# Substitutions in a nanobody directed at a bacterial stress responsive protein

The target was a stress responsive protein from Pseudomonadota, possibly a single domain of it. The binder was a nanobody (VHH) of 117 residues, numbered here sequentially rather than by an antibody convention.

Target sequence: MILHIVLFTFKDGYSWQSPAALTAEAKSKDHPSHIQEIIAWMTGRNISDRDIAADFAVAGVFTDQAALQRYRVDPDHHVGATLWAKIATWQIIDIDLSADSCGVEGFHALMAVDSDSQD

Starting nanobody: QVQLVESGGGLVQPGGSLRLSCAASRSNISKDDAGWYRQAPGKERESVASHSPEGLGSYADSVKGRFTISRDNAKNTVYLQMNSLKPEDTAVYYCTTLNEESQEISWGQGTQVTVSS

Computed backbone of the complex, before any changes:
């Protein structure tokens, strides 16, 4: 299983007070209702006041790399990517959750809590 | 900056076919994600097809099996082959590219497709 994490940082002139940011956030939260490859999903706004903090995070769980690639090219994902590209830059990390070096014991429990949660 | 110009739109009868072209200039798009969107009168713009630099295509359910997205890197051009056209496919069609490394997005100005008898 693959954990896909994206950290977004607003470009100059954009913030959570921008209507475009609210639209991009809403599309990100809506991806699981349109993209069947998503096994588990969460989004969240940054609460840190540190200069190194990003502004928003998305985390998704996928069966394998092939499922992740189908997610990446999905038309619904492309809508989300175009909304974010206007207002932010991002960095990604993909983590193989089956790797022995992956210290995920507690993290698996958190991710399995509820994809149906009202977060 | 990438400049995108769509062509190939027009009036066609139901069941007909059109091929849309999106010619890119000022930069090479071989490493970009490409997409086609459409907007019908009174409706929101919707994504209909996407194509990765690796050649993977994906489609909205409403057009799957009828539309095919492709690209020709030698011509710096993205295509949308539209077959078995229906009146519901009537819209302005927009080409878009997203460069994954620079995270810049570009849009064309659109080409009209009208499916009517």
């Amino acid at each position: 299983m693959i954990l896909h994490i994206v950290l977004f940082t607003f470009k100059d002139g954009y913030s959570w007070q921008s209507p475009a940011a609210l639209t991009a956030e809403a599309k990100s939260k809506d991806h699981p209702s349109h993209i069947q490859e998503i096994i588990a999903w969460m989004t969240g706004r940054n609460i840190s006041d540190r200069d190194i903090a990003a502004d928003f995070a998305v985390a998704g769980v996928f069966t394998d790399q092939a499922a992740l690639q189908r997610y990446r090219v999905d038309p619904d994902h492309h809508v989300g990517a175009t909304l974010w590209a206007k207002i932010a830059t991002w960095q990604i990390i993909d983590i193989d959750l089956s790797a022995d070096s992956c210290g995920v014991e507690g993290f698996h429990a958190l991710m399995a809590v509820d994809s149906d949660s009202q977060d | 900056q990438v400049q995108l110009v769509e062509s190939g739109g027009g009036l066609v009868q139901p069941g007909g076919s059109l091929r849309l072209s999106c010619a890119a200039s000022r930069s090479n798009i071989s490493k970009d994600d490409a997409g086609w969107y459409r907007q019908a009168p009174g409706k929101e713009r919707e994504s209909v097809a996407s194509h990765s630099p690796e050649g993977l295509g994906s489609y909205a359910d409403s057009v799957k099996g009828r539309f095919t997205i492709s690209r020709d890197n030698a011509k710096n051009t993205v295509y949308l082959q539209m077959n078995s056209l229906k009146p519901e496919d009537t819209a302005v069609y927009y080409c878009t590219t997203l460069n994954e490394e620079s995270q810049e997005i570009s849009w064309g100005q659109g080409t009209q497709v009208t499916v009517s008898s």

The site comprised a largely helical stretch of the target, from Q69 to K86, and the adjoining strand carrying T89 and W90. Initially, the nanobody's CDR2 covered target V73, its framework lay against P75, H78, V79 and T82, and CDR3 reached the strand. Binder D33, E54 and E100 formed salt bridges with target R72.

All structures and binding effects were computed rather than measured, and may be mistaken. Each candidate was built on, and compared with, the best design so far, termed the current lead.

## S52H + S58K

The predicted call on S52H + S58K was a large reduction in binding. In CDR2, binder S52 had grazed target V73 and S58 had rested against it. The candidate could not be placed reliably on the target. Larger side chains may have crowded the valine, although neither substitution was tested alone.

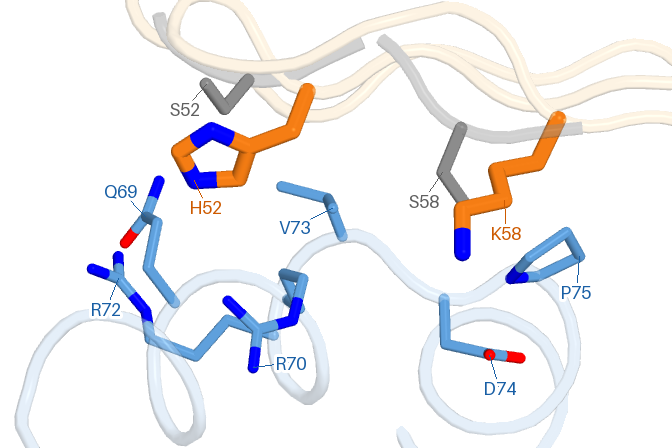
S52H and S58K near target R72, V73 and P75, with old side chains gray, new ones orange and target residues blue. Throughout, dashed lines are the polar contacts of just the one model drawn; the text counts only contacts that most of the models share.

## D33S

It would seem from the modelling that D33S left affinity far lower. The CDR1 aspartate had paired with target R72, and with serine no dependable complex emerged. The shorter side chain was perhaps a poor fit here, though the result could not separate shape from charge.

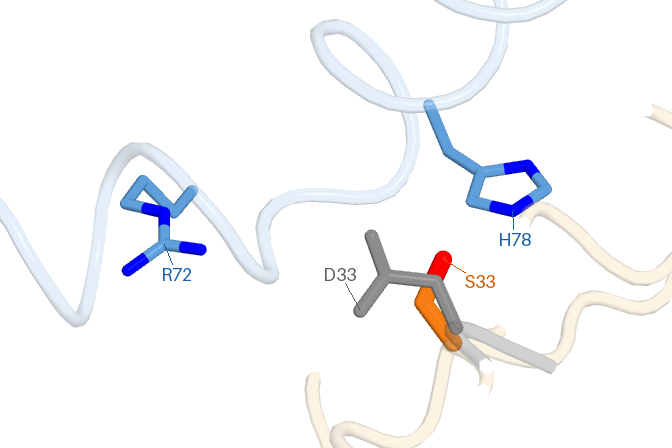
D33S with target R72 and H78.

## D33W + S52M

The computed effect of D33W + S52M on binding was strongly negative. A bulky ring replaced the binder's partner for target R72, while a long nonpolar chain replaced the serine near V73. The binding arrangement became uncertain, so neither change could be singled out.

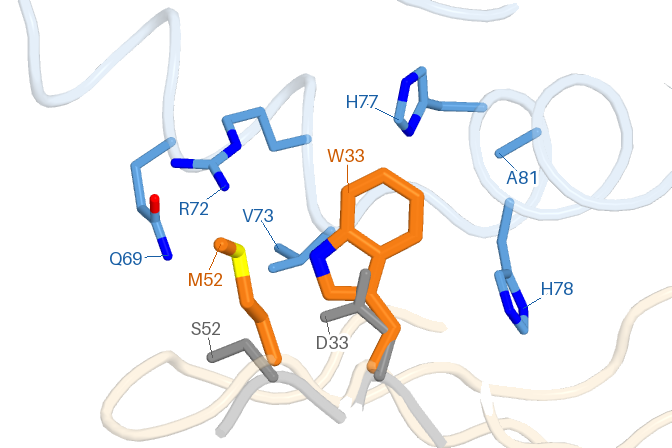
D33W and S52M near target R72, V73 and H78.

## I105L

The binder bearing I105L was predicted to hold the target about as well as the current lead. In CDR3, leucine lay against target T82 and A85 just as isoleucine had, and binder L98 gained contact with target W90. The helix apparently accepted either isomer, and the starting design remained the lead.

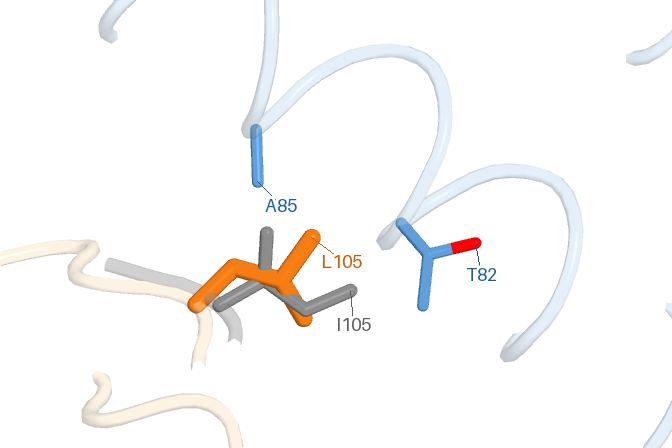
I105L beside target T82 and A85.

## G35P

For G35P, the prediction was reduced binding. The CDR1 glycine had scarcely reached target H78, whereas proline pressed against it. Binder D33 gained contacts with H78, but binder Y37 lost its hold there and hydrogen-bonded to T82 instead, and binder L98 left A81. Filling this space may have displaced better interactions, or proline may have strained the backbone.

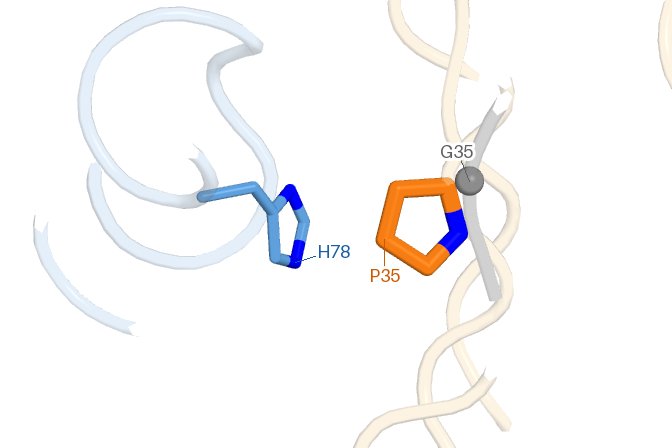
G35P beside target H78.

## Y59L + I105L

Y59L + I105L appeared to leave predicted affinity higher, and this candidate became the current lead. Binder residue 59, in CDR2, remained marginal to target P75, and residue 105 kept its contacts with T82 and A85. Elsewhere, binder Y37 exchanged its hydrogen bonds to target H78 and the V79 backbone for bonding to T82. Binder S47 bonded to H78 and S50 to the V73 backbone, while L98 lost A81.

Because I105L alone had been neutral, Y59L probably contributed indirectly, whether by itself or in combination.

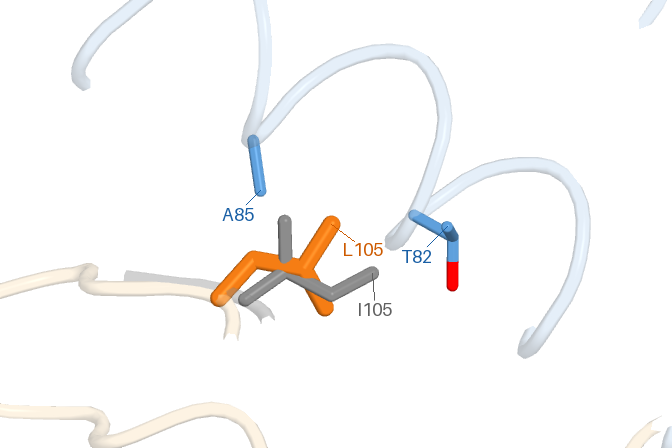
I105L, from the paired candidate, with target T82 and A85.

## G57S

The modelled effect of G57S was sharply negative. Both residues at this CDR2 position only skirted target V73, yet the hydrogen bond from binder T96 to target H78 disappeared. The local contacts did not explain so large a penalty. The loop may have needed a backbone conformation that glycine adopts more easily.

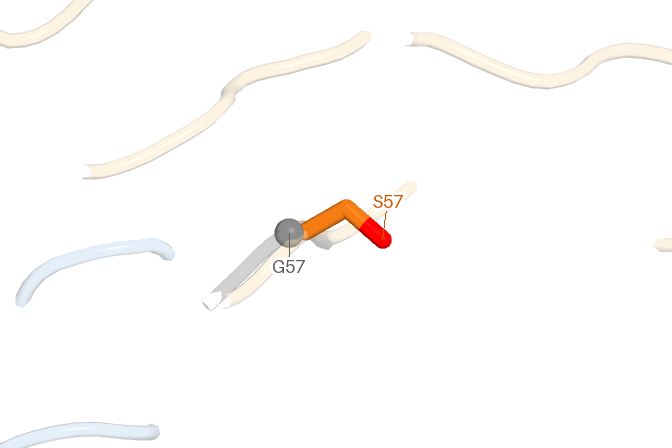
G57S, with no target residue near enough to be drawn.

## S52D

With S52D, the binder was expected to attach more firmly than the current lead, which it replaced. Where serine had merely brushed target V73, aspartate settled against it and hydrogen-bonded to Q69. Binder E54 also bonded to Q69, giving up its salt bridge with R72, and binder S50 lost its bond to the V73 backbone and its packing on H78. A somewhat longer polar side chain seemed to suit this spot, where a nonpolar valine adjoins polar residues.

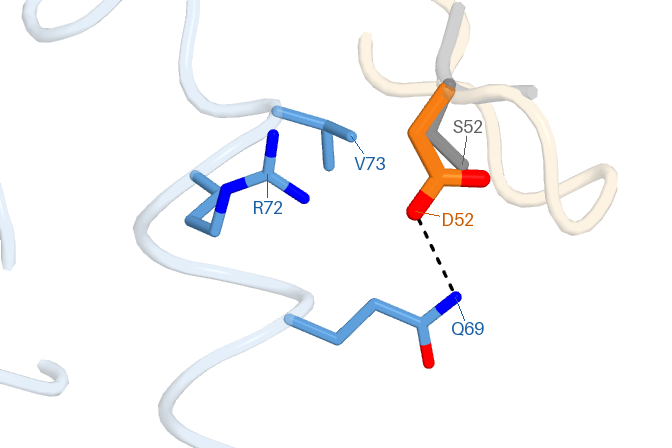
S52D among target Q69, R72 and V73.

## L59Y + E104A

The calculations indicated little change in binding for L59Y + E104A, and the lead stood. The restored tyrosine remained peripheral to target P75, and neither residue at CDR3 position 104 held a lasting contact. Binder Y37 returned from target T82 to H78, S47 let go of H78, and L98 regained A81. This partial reversal suggested that residue 59 influenced how the binder sat, although any advantage of leucine evidently depended on context.

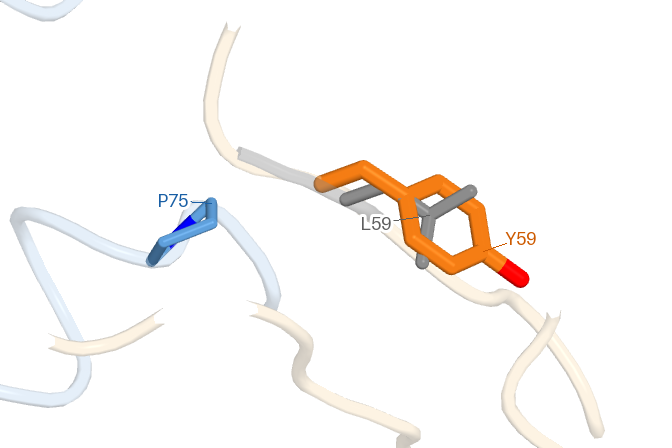
L59Y near target P75.

## S50L + Q103F

Predicted affinity fell with S50L + Q103F. In CDR2, binder S50 had touched target V73 and hydrogen-bonded to H78, whereas leucine only leaned on H78. In CDR3, phenylalanine preserved the packing of Q103 against target T89 and W90 but lacked its hydrogen bond to the W90 backbone. Binder S47 also lost H78. Either exchange of a polar group for a nonpolar one could have been responsible.

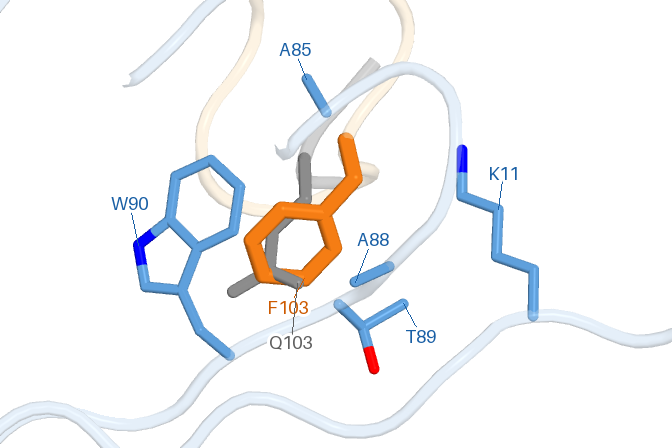
Q103F near target K11, T89 and W90.

## S58Y + T96Q

S58Y + T96Q had a strongly negative computed effect. Binder S58 had lain against target V73, and T96 in CDR3 had hydrogen-bonded to H78. With both enlarged, no trustworthy binding arrangement was found. Crowding was plausible at either position.

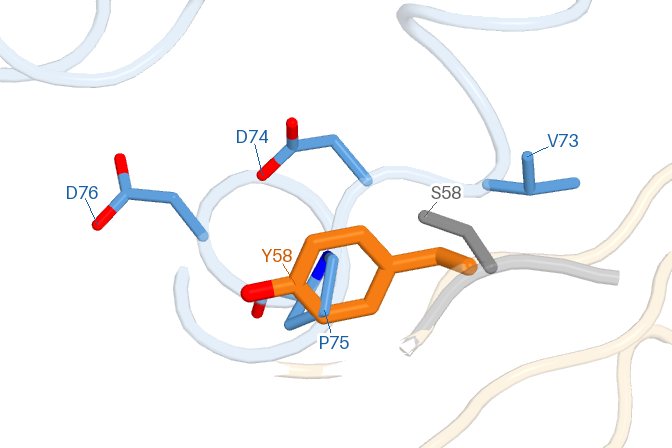
S58Y laid onto the earlier design's pose, near target V73, D74, P75 and D76.

## S58Y + Q103M

The binder carrying S58Y + Q103M was predicted to adhere far less well than the current lead, and again its placement was unresolved. Methionine lacks the amide with which Q103 presumably bonded to the backbone of target W90. However, the recurrence of S58Y cast suspicion on bulk beside target V73.

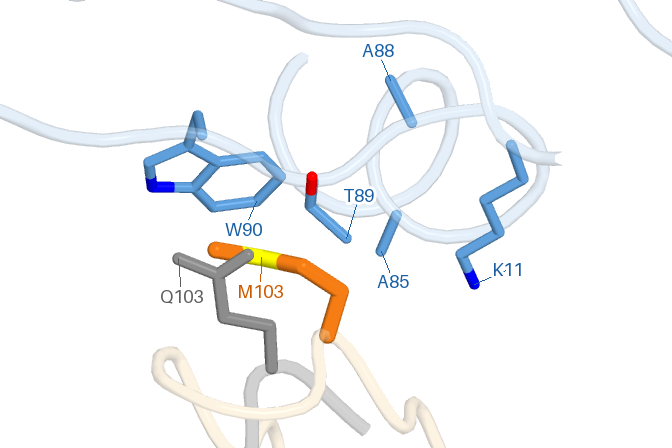
Q103M near target K11, T89 and W90.

## Q103W

The forecast for Q103W was weaker binding. Tryptophan still covered target T89 and W90, but the hydrogen bond to the W90 backbone was gone. Binder L105 also lost packing on A85, and S47 on H78, although S50 gained it on H78. This isolated substitution suggested that the strand favored glutamine's well-placed polar group over additional nonpolar surface.

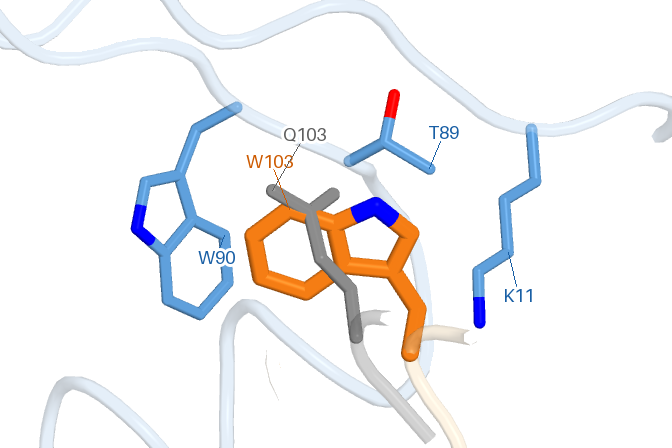
Q103W with target K11, T89 and W90.

## D33N + E100T

D33N + E100T seemed to leave modelled affinity roughly where it was, and was not retained. Binder D33 and the CDR3 residue E100 had each paired with target R72, whereas neither replacement made a persistent contact. Binder Q103 also lost T89. The salt bridges thus appeared dispensable in this background. Since asparagine resembles aspartate in shape, the earlier penalty for serine may have reflected fit more than charge.

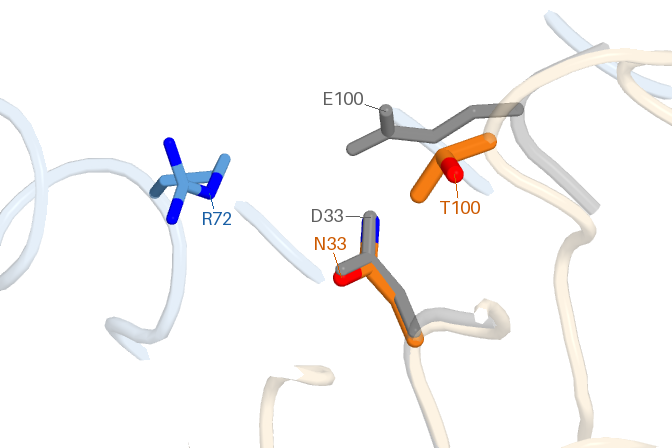
D33N and E100T with target R72.

## D33L + L56Y

The predicted effect of D33L + L56Y was markedly negative. Leucine at binder position 33 lay against target H78 instead of pairing with R72. In CDR2, tyrosine kept the contacts of L56 with target Q69 and V73 but lost R70, while binder S50 gave up its packing on V73 and its hydrogen bond to H78. Lost polarity at 33, added bulk at 56, or both could have unsettled the fit.

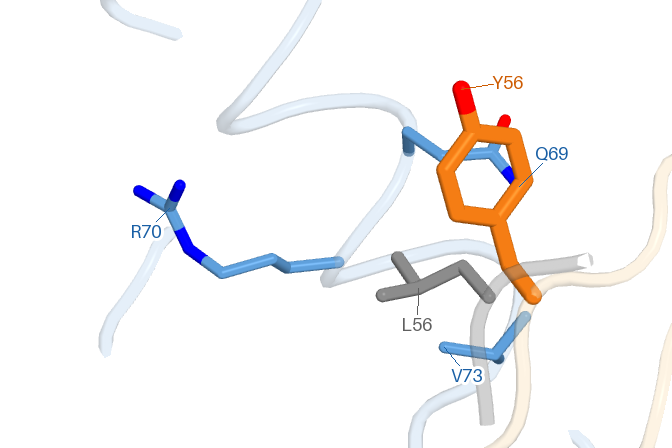
L56Y with target Q69, R70 and V73.

## S58G + L98I

The binder bearing S58G + L98I was computed to bind better than the current lead and succeeded it. Glycine largely withdrew position 58 from target V73. In CDR3, leucine had touched only target W90, whereas isoleucine spanned A81, A85 and W90. The backbone of binder Q103 gained a hydrogen bond to target K11, while S50 traded its bond to H78 for packing and E100 lost its salt bridge with R72.

Isoleucine's branching may have suited the nonpolar patch between helix and strand, and glycine may have relieved crowding, but their contributions were not separated.

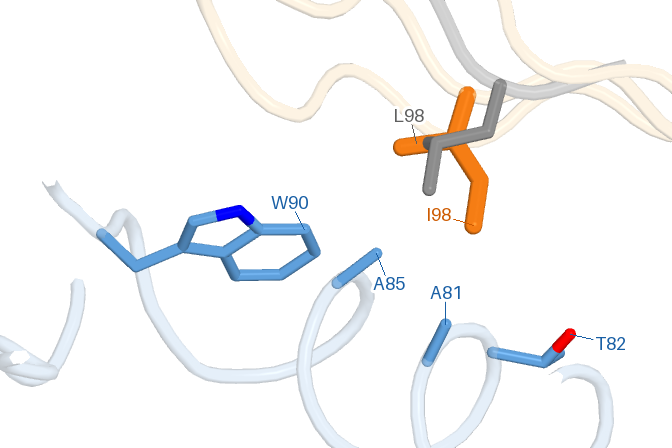
L98I with target A81, T82, A85 and W90.

## D33Y + G35A

D33Y + G35A was predicted to reduce binding. Tyrosine replaced the salt bridge to target R72 with a hydrogen bond, and alanine met H78, which glycine had hardly reached. Binder S47 lost its contacts with H78, and Y37 shifted from T82 toward H78 and V79. As with proline, a side chain at 35 may have disturbed the surroundings of the histidine, although the bulky tyrosine could equally have contributed.

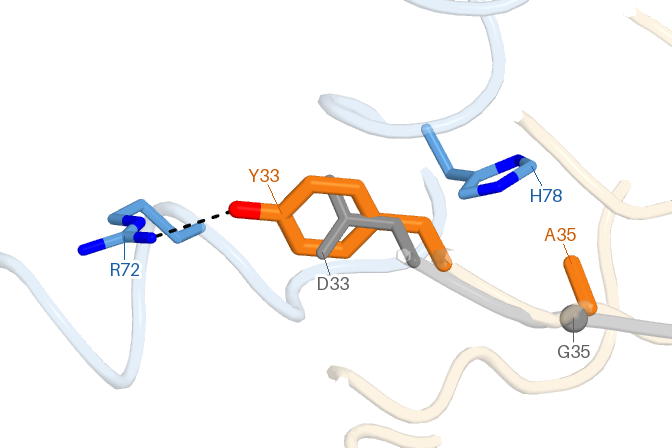
D33Y and G35A with target R72 and H78.

## D52Q

Computed affinity stayed about the same with D52Q, so the lead was kept. By this stage binder D52 lay against target V73 without its earlier bond to Q69. Glutamine preserved that packing and also reached R72, while binder L56 lost R70. A polar side chain longer than serine therefore seemed sufficient, with no need for negative charge.

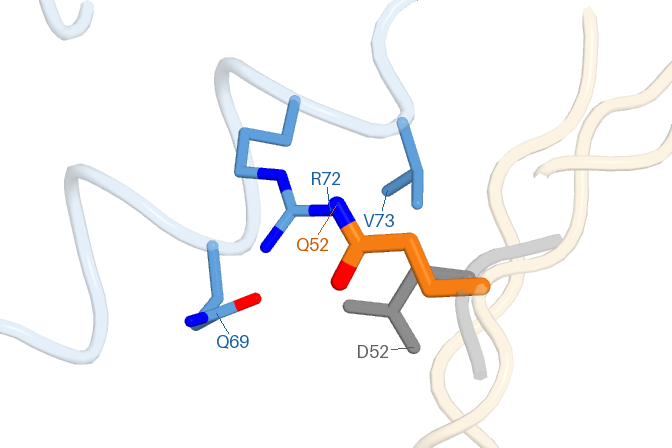
D52Q among target Q69, R72 and V73.

## The resulting design

The best design overall carried S52D + S58G + Y59L + L98I + I105L. It was predicted to bind far better than the starting nanobody, through a confidently modelled interface.

Final nanobody: QVQLVESGGGLVQPGGSLRLSCAASRSNISKDDAGWYRQAPGKERESVASHDPEGLGGLADSVKGRFTISRDNAKNTVYLQMNSLKPEDTAVYYCTTINEESQELSWGQGTQVTVSS

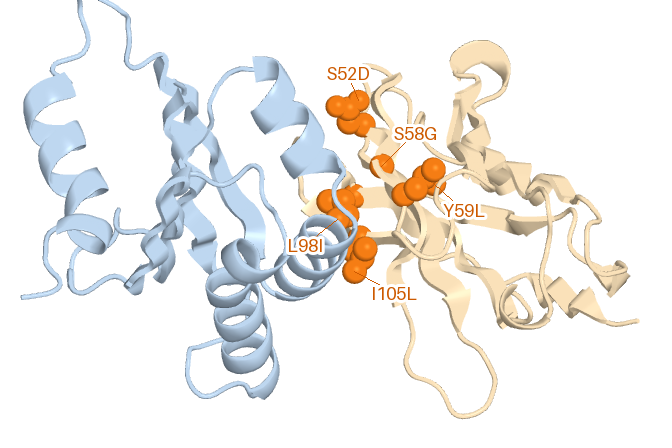
The whole final complex, with the target pale blue, the binder pale orange and side chains differing from the start as orange spheres.

## What the target favored

The predictions favored aliphatic side chains in CDR3, with isoleucine at binder position 98 against target A81, A85 and W90, and leucine or isoleucine at 105 against T82 and A85. Glutamine was preferred at 103, where it bonded to the W90 backbone and aromatic replacements did not.

Around target H78, the favored design kept binder Y37 and the small residues S47, S50 and T96, with glycine at 35. Binder Y37 and W107 covered target T82, and A60 met P75. Near target V73, the predictions supported aspartate or glutamine at 52, leucine at 56, glycine at 57, and glycine or serine at 58. Position 33 accepted aspartate or, alongside E100T, asparagine, so shape and polarity seemed to matter more than charge pairing with target R72.

The clearest features to avoid were serine at 33 or 57, proline at 35 and tryptophan at 103. Bulky residues at 33 and 58 also accompanied poorer predicted binding whenever they appeared, although they were tested only in combination.